# Mutations in a minibinder modelled against an SprT-like protein

The starting design was a 70-residue helical minibinder, and its target was an SprT-like domain-containing protein from Acidobacteriota.

Target sequence: MTKAALKHHRQRVRRALEYVKKRLKLDHEFVVVAGEPKEQFGLLDIQRSDRGTEDKKTWIVTFDADLVAGETMQALRRHAFHEMLHALTWPLFDETEAAIRRIPDSRVRQEVLSRALDARENIVYDLERKVGPLAFPHLPWNEP

Starting binder sequence: SEAFRRIVLDILEENDFEMNEADIQEILRSVEGSVDPNAPEDYAEDVTYDIASKHILAKVAELEAEEEAQ

A model of the two together, with the target as the first chain:
């Protein structure tokens, strides 16, 4: 993929995130970067910034350019909402992780953390499927 | 319409991309042929963006082909 095409798809992702941000009246700030999401079939992946700033609302969104090139803006907006649900639930996950890190047995700690990460993804997916059609009725919620 | 033109111009500005008026009118003609005037505004904006995106990518490919020929 050329540099110019990559820049264009980065802007498509940014626009999808800004749409969701504006509709939900959020104040999150995004840094959008090309890469490969570490999740299976991942189009987008969101992480909180850890660059030493105290800006807790800055988020790094990584996108798979080849997958993004195959998507409509409607699909990108649906995926942006999924990632925003991760951002919105991030404080709960932080508290959950902090509690888990106090488990002394490292084998138990890792097992509980793995289950918590799975539960987090399931909750976000459930919220997306139940709230998404109400908040964004024109988006394609019945597609993979 | 002038609403669709504003959307197209915003998309071009967001991408730091310039097109001449003929290219812009071609995008607008495609949008007017594809978007139901009664469609929800959010849907119409998405379709407009997707159409403009195709023209941008086609233009990028054209410019890169010209560069390689030189």
């Amino acid at each position: 993929m050329t540099k110019a095409a990559l820049k264009h798809h980065r802007q498509r992702v940014r626009r999808a995130l800004e749409y969701v941000k504006k509709r939900l009246k959020l104040d999150h700030e995004f840094v959008v970067v090309a890469g490969e999401p570490k999740e299976q079939f991942g189009l987008l992946d969101i992480q909180r910034s850890d660059r030493g700033t105290e800006d807790k609302k800055t988020w790094i969104v990584t996108f798979d350019a080849d997958l993004v090139a195959g998507e409509t803006m409607q699909a990108l907006r649906r995926h942006a909402f999924h990632e925003m649900l991760h951002a919105l639930t991030w404080p709960l996950f932080d508290e959950t992780e902090a509690a888990i890190r106090r488990i002394p047995d490292s084998r138990v700690r890792q097992e509980v953390l793995s289950r918590a990460l799975d539960a987090r993804e399931n909750i976000v997916y459930d919220l997306e499927r139940k709230v998404g059609p109400l908040a964004f009725p024109h988006l394609p919620w019945n597609e993979p | 319409s002038e609403a669709f033109r504003r959307i197209v111009l915003d998309i071009l500005e967001e991408n730091d991309f310039e097109m001449n008026e003929a290219d812009i009118q071609e995008i607008l003609r495609s949008v007017e042929g594809s978007v139901d005037p009664n469609a929800p505004e959010d849907y119409a904006e998405d379709v407009t963006y997707d159409i403009a995106s195709k023209h941008i990518l086609a233009k990028v490919a054209e410019l890169e082909a010209e560069e390689e020929a030189q």

All structures were predicted, and the binding outcomes were computed from them rather than measured.

The binder's third helix lay across a largely helical, positively charged surface. Its Glu45, Asp46 and Asp50 paired with the target's Arg15, Arg77 and Arg12, while its Tyr49, Ser53, Ile56 and Leu57 gathered around the target's His8. From the first helix and following loop, binder Glu14, Asn15 and Asp16 reached target Arg15, His8 and Lys7, respectively. Each trial mutated the best design so far, called the parent.

## 1. Binder positions 16 and 57

The variant with histidine in place of Asp16 and aspartate in place of Leu57 was predicted to bind far less avidly than the parent. No reliable bound arrangement emerged. Asp16 had formed a salt bridge with target Lys7, and Leu57 had rested against target Ala5 and His8. Either losing the ion pair or putting charge into a nonpolar contact could have been responsible.

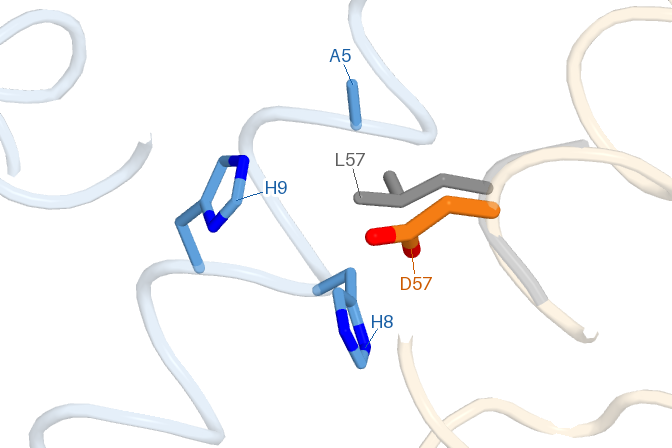
Aspartate in place of Leu57, overlaid on the parent's pose near target Ala5, His8 and His9, with the old side chain gray, the new one orange and target residues blue. Only one of the repeated predictions is pictured each time, with dashes for its possible hydrogen bonds; a bond that most other predictions lack is treated as absent in the text.

## 2. Binder position 57

For glutamine in place of Leu57, the prediction was weakened binding. Glutamine kept the contact with target His8 but not Ala5, whose methyl group presumably suited a hydrocarbon partner better than an amide. The binder also lost its Asp16 bridge to target Lys7 and its Tyr49 contact with His8.

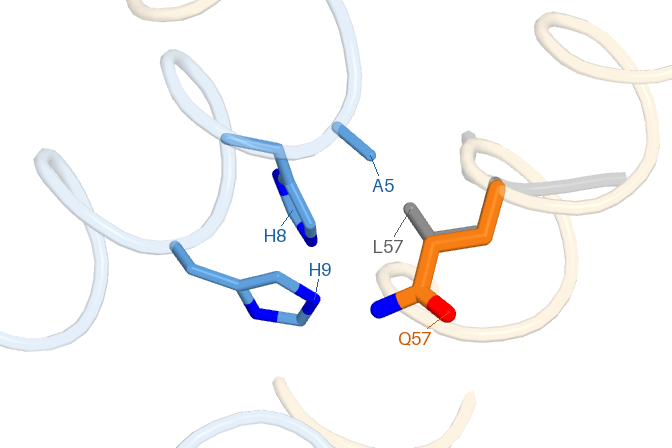
Glutamine in place of Leu57, with target Ala5, His8 and His9.

## 3. Binder positions 46 and 50

Serine in place of Asp46, with phenylalanine in place of Asp50, was likely a large setback. The model could not place the binder with confidence. These third-helix aspartates had bridged to target Arg77 and Arg12, and Asp50 had also hydrogen-bonded to the backbone of target Met73. Both charges disappeared together, leaving their separate importance unresolved.

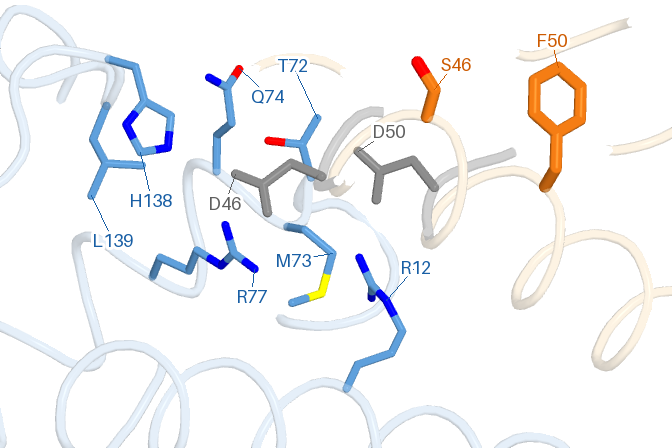
Serine in place of Asp46 and phenylalanine in place of Asp50, overlaid on the parent's pose near target Arg12, Met73 and Arg77.

## 4. Binder position 15

With aspartate in place of Asn15, the binder's predicted hold tightened. Asparagine had hydrogen-bonded to target His8 and touched Gln11. Aspartate kept that bond, packed against His8, and added a salt bridge to target Arg15 and a backbone hydrogen bond to Lys7. A negative charge of nearly the same shape apparently suited these basic surroundings, although binder Asp16 lost its bridge to Lys7. The variant became the parent.

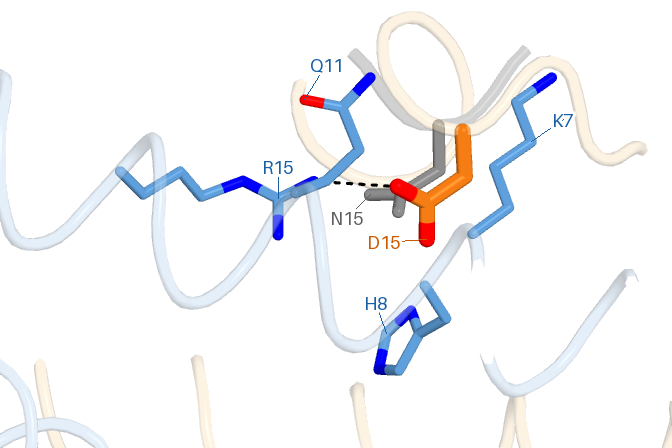
Aspartate in place of Asn15, with target Lys7, His8, Gln11 and Arg15.

## 5. Binder positions 42 and 57

Carrying glutamate in place of Asp42 and tryptophan in place of Leu57, the binder was expected to bind much worse than the parent. Its position on the target became uncertain. Asp42 had paired with target Arg23 and touched His138, while Leu57 had met Ala5 and His8. Both replacements were larger, so either might have disturbed the fit.

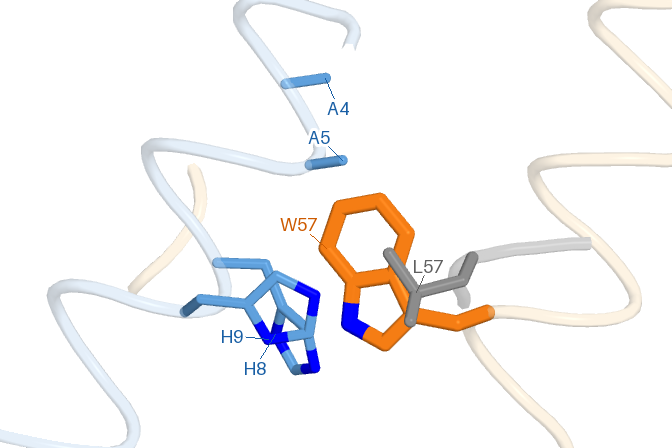
Tryptophan in place of Leu57, with target Ala4, Ala5, His8 and His9.

## 6. Binder position 13

Lysine in place of Glu13 was probably indistinguishable from the parent in predicted binding. Neither residue made a lasting contact with the target from this first-helix position, which may explain why reversing the charge mattered so little. The mutation was not retained.

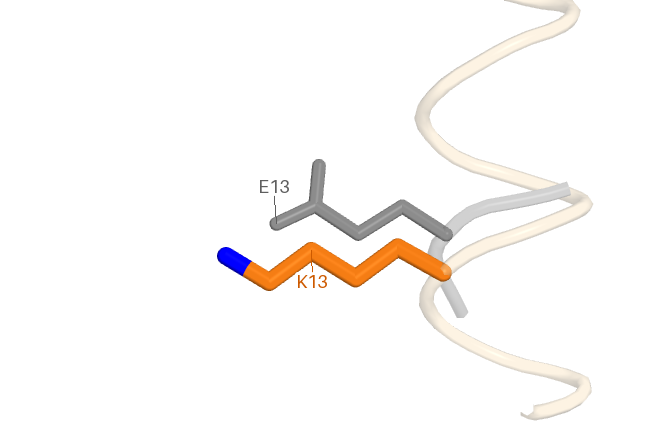
Lysine in place of Glu13, with no target residue close enough to draw.

## 7. Binder position 11

The variant with methionine in place of Ile11 was predicted to bind more avidly than the parent. Isoleucine had leaned on target Arg15, whereas methionine only grazed Arg15 and His8. Elsewhere, binder Glu14 gained contact with target Gln11 and binder Glu45 bridged to target Arg77, while binder Val60 left target Ala4. The flexible, unbranched side chain may have helped indirectly, by letting the helices settle differently. It was carried forward.

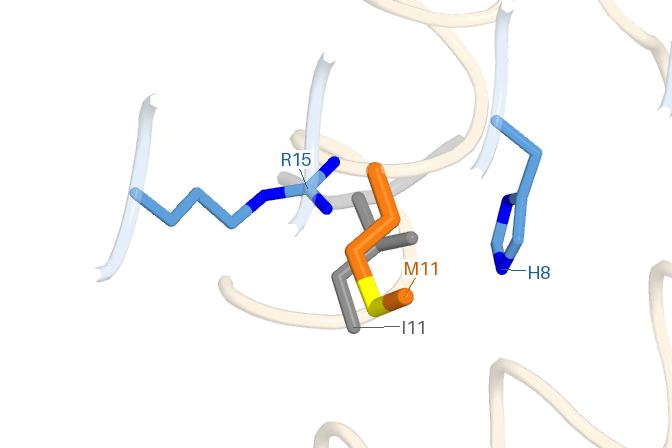
Methionine in place of Ile11, with target His8 and Arg15.

## 8. Binder position 11

For leucine in place of Met11, the computed verdict was greatly weakened binding. Leucine packed against target Arg15, as isoleucine had, and binder Glu14 lost contact with target Gln11. Branching may have been unfavorable here, but these small contact changes did not explain so large a drop.

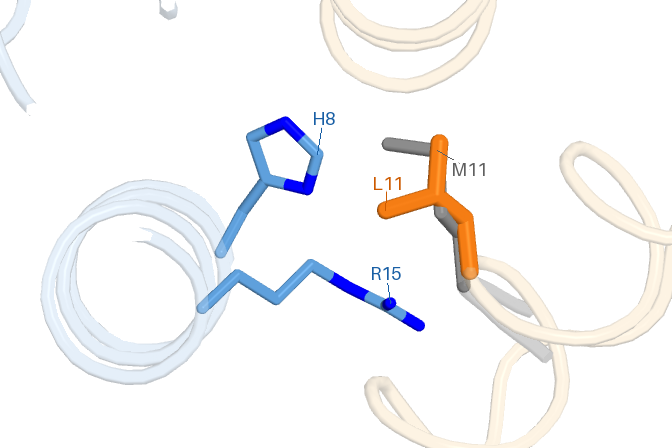
Leucine in place of Met11, with target His8 and Arg15.

## 9. Binder positions 46 and 56

Asparagine in place of Asp46, together with proline in place of Ile56, was likely a major setback. No dependable complex was predicted. Asp46 had paired with target Arg77, and Ile56 had lain against target His8. Proline lacks the backbone amide hydrogen that a helix needs, making it a plausible cause, though it was not tested alone.

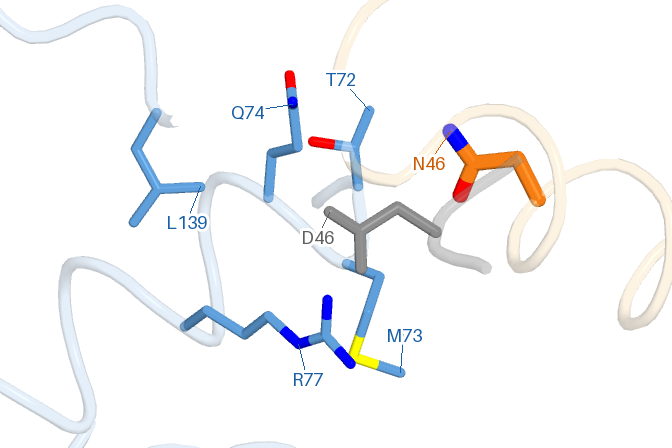
Asparagine in place of Asp46, overlaid on the parent's pose near target Met73, Gln74 and Arg77.

## 10. Binder position 11

With glutamate in place of Met11, the modelled hold on the target loosened sharply. Glutamate packed against target His8 but formed no salt bridge with Arg15, and binder Glu14 again lost target Gln11. An unpaired charge may have been costly at this previously nonpolar position, however basic the nearby surface.

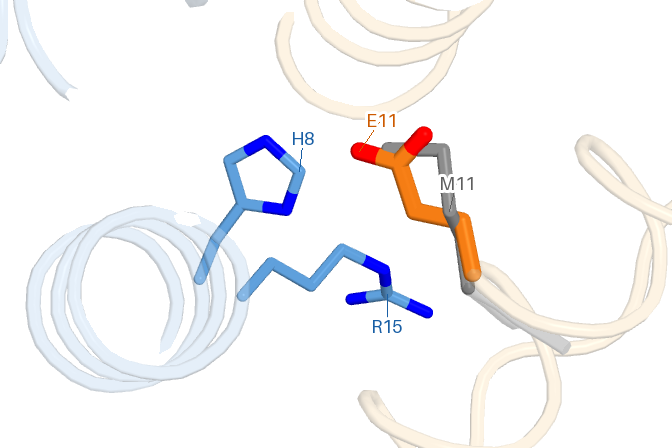
Glutamate in place of Met11, with target His8 and Arg15.

## 11. Binder position 50

Carrying phenylalanine in place of Asp50, the binder was predicted to bind far worse than the parent. No convincing pose remained. Aspartate had bridged to target Arg12, touched Thr72 and hydrogen-bonded to the Met73 backbone, and a bulky phenyl ring could supply neither polar interaction. This mutation alone could therefore have accounted for the result of trial 3.

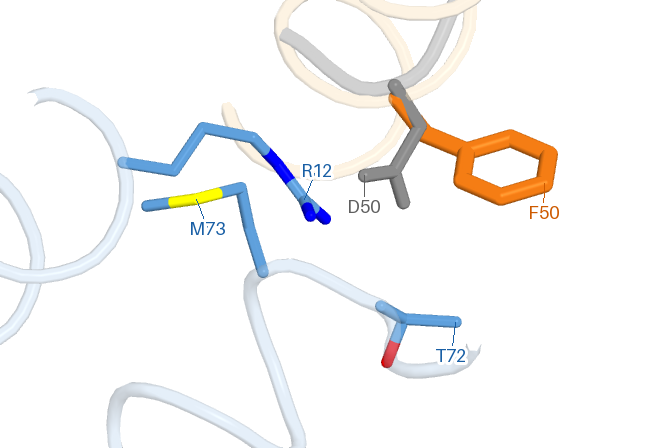
Phenylalanine in place of Asp50, with target Arg12, Thr72 and Met73.

## 12. Binder positions 42 and 57

Serine in place of Asp42, with isoleucine in place of Leu57, probably made for a much looser complex. Asp42 had hydrogen-bonded to target Tyr19, paired with Arg23 and packed against His138; serine merely brushed His138. Isoleucine kept target Ala5 and His8 and added His9. Despite minor gains elsewhere, binder Glu45 and Asp50 lost their bridges to target Arg77 and Arg12. The contacts pointed toward the loss of Asp42, but neither mutation was isolated.

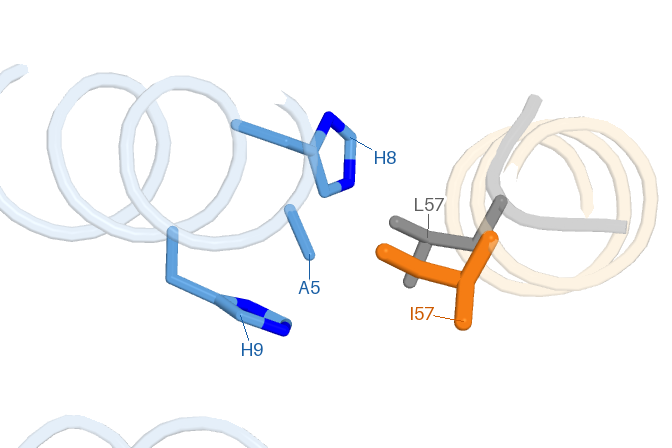
Isoleucine in place of Leu57, with target Ala5, His8 and His9.

## 13. Binder position 56

The variant with glutamate in place of Ile56 was expected to bind far less avidly than the parent. It could not be placed reliably on the target. Isoleucine had packed against target His8, suggesting that this part of the third helix needed a nonpolar surface beside the histidine ring.

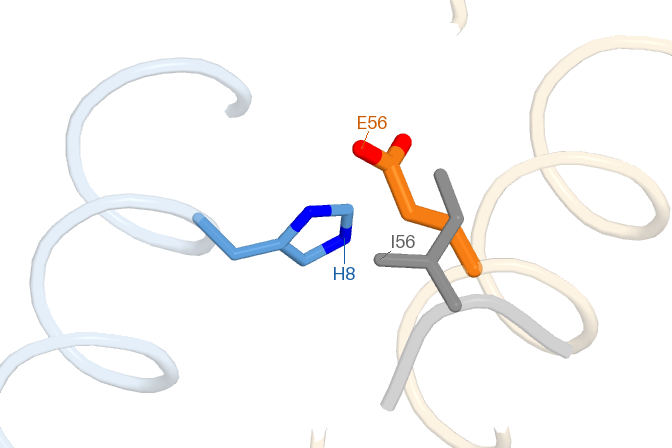
Glutamate in place of Ile56, with target His8.

## 14. Binder positions 15 and 64

For arginine in place of Asp15 and tryptophan in place of Glu64, the prediction was severely weakened binding. The bound arrangement was left unresolved. Asp15 had hydrogen-bonded to target His8 and, through a backbone bond, Lys7; Glu64 had bonded to target Thr2. Arginine may have been repelled by its basic neighbors, although the tryptophan could also have contributed.

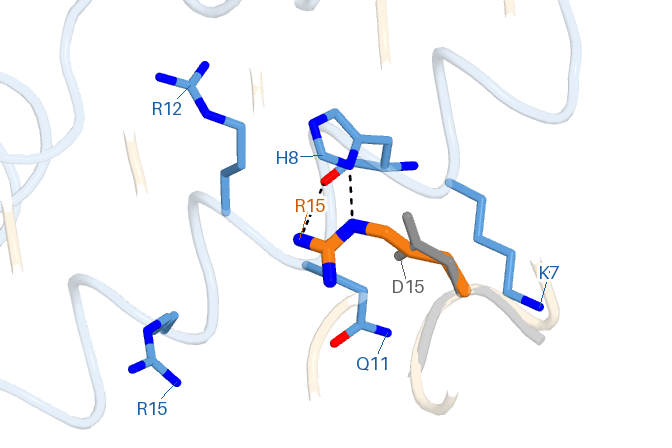
Arginine in place of Asp15, with target Lys7, His8, Gln11, Arg12 and Arg15.

## 15. Binder positions 14 and 50

Tryptophan in place of Glu14, with lysine in place of Asp50, was likely a severe setback. The model offered no trustworthy pose. Glu14 had touched target Gln11 and paired with Arg15, while Asp50 had paired with target Arg12. A lysine facing that arginine would fit the sensitivity already seen at position 50, but the tryptophan's share remained unknown.

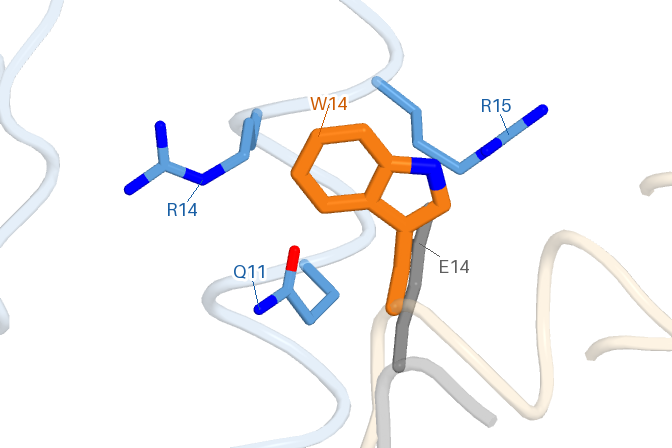
Tryptophan in place of Glu14, with target Gln11, Arg14 and Arg15.

## 16. Binder positions 14 and 46

With histidine in place of Glu14 and serine in place of Asp46, the predicted hold tightened. Histidine kept target Gln11 and serine kept target Met73 and Gln74, but the two positions gave up their bridges to Arg15 and Arg77. Other acids apparently compensated: binder Asp10 now paired with target Arg15, and binder Glu45 still held Arg77. Binder Asp16 regained target Lys7 as Asp15 lost its backbone bond there, and binder Pro40 reached target His138. Neither mutation could be credited alone, and both were carried forward.

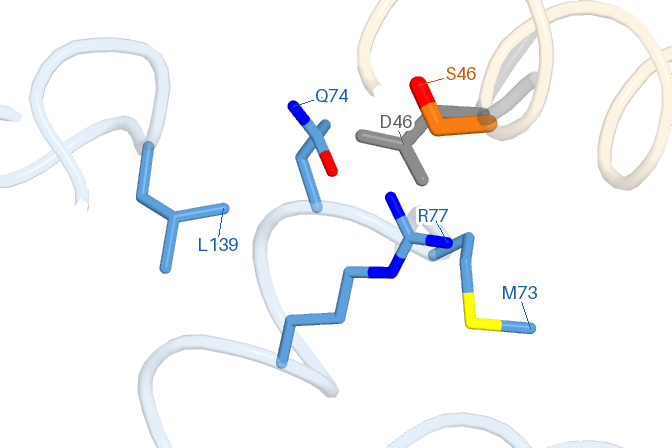
Serine in place of Asp46, with target Met73, Gln74 and Arg77.

## 17. Binder positions 39 and 48

Carrying valine in place of both Ala39 and Thr48, the binder was predicted to bind much like the parent. Neither the loop position, 39, nor the helical one, 48, steadily touched the target before or after. Binder Asp50 lost its bridge to target Arg12 without evident cost, hinting that its value went beyond that ion pair. The parent was kept.

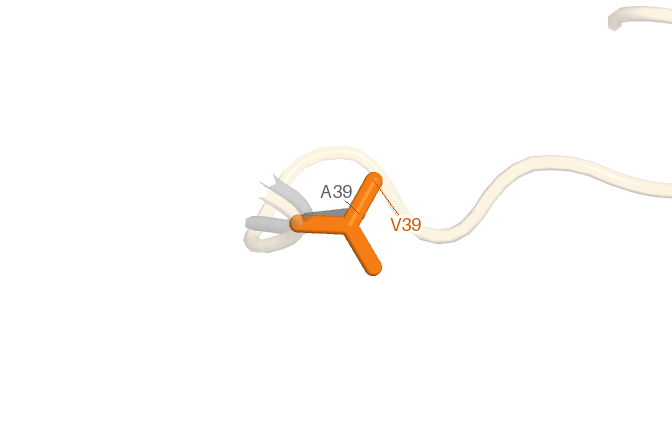
Valine in place of Ala39, with no target residue close enough to draw.

## The final design and the target's preferences

The best design came from trial 16 and carried Met11, His14, Asp15 and Ser46. Its interface was modelled confidently, and its predicted binding was far better than that of the starting design.

Final binder sequence: SEAFRRIVLDMLEHDDFEMNEADIQEILRSVEGSVDPNAPEDYAESVTYDIASKHILAKVAELEAEEEAQ

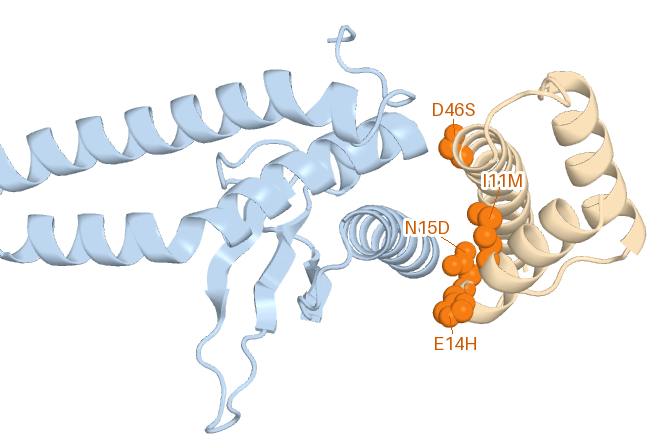
The final complex, with the target pale blue, the binder pale orange and side chains changed from the start as orange spheres.

The predictions favored well-placed acids against this basic surface. The clearest cases were binder Asp50, beside target Arg12 and the Met73 backbone, and binder Asp15, beside target His8. Binder Asp42 at target Tyr19 and Arg23 also looked worth keeping, though it was never changed alone. Binder Asp10, Asp16 and Glu45 paired with target Arg15, Lys7 and Arg77, and with those partners engaged, positions 14 and 46 needed no charge.

Around target Ala5 and His8, the predictions favored nonpolar Ile56 and Leu57 on the binder, with methionine preferred at position 11. Binder Tyr49, Ser53 and Glu64 also made contacts, but their individual value was untested. The models argued against acid at positions 11 and 56, leucine at 11, glutamine at 57 and phenylalanine at 50. Less certainly, they also disfavored positive charge at 15 or 50 and proline within the third helix.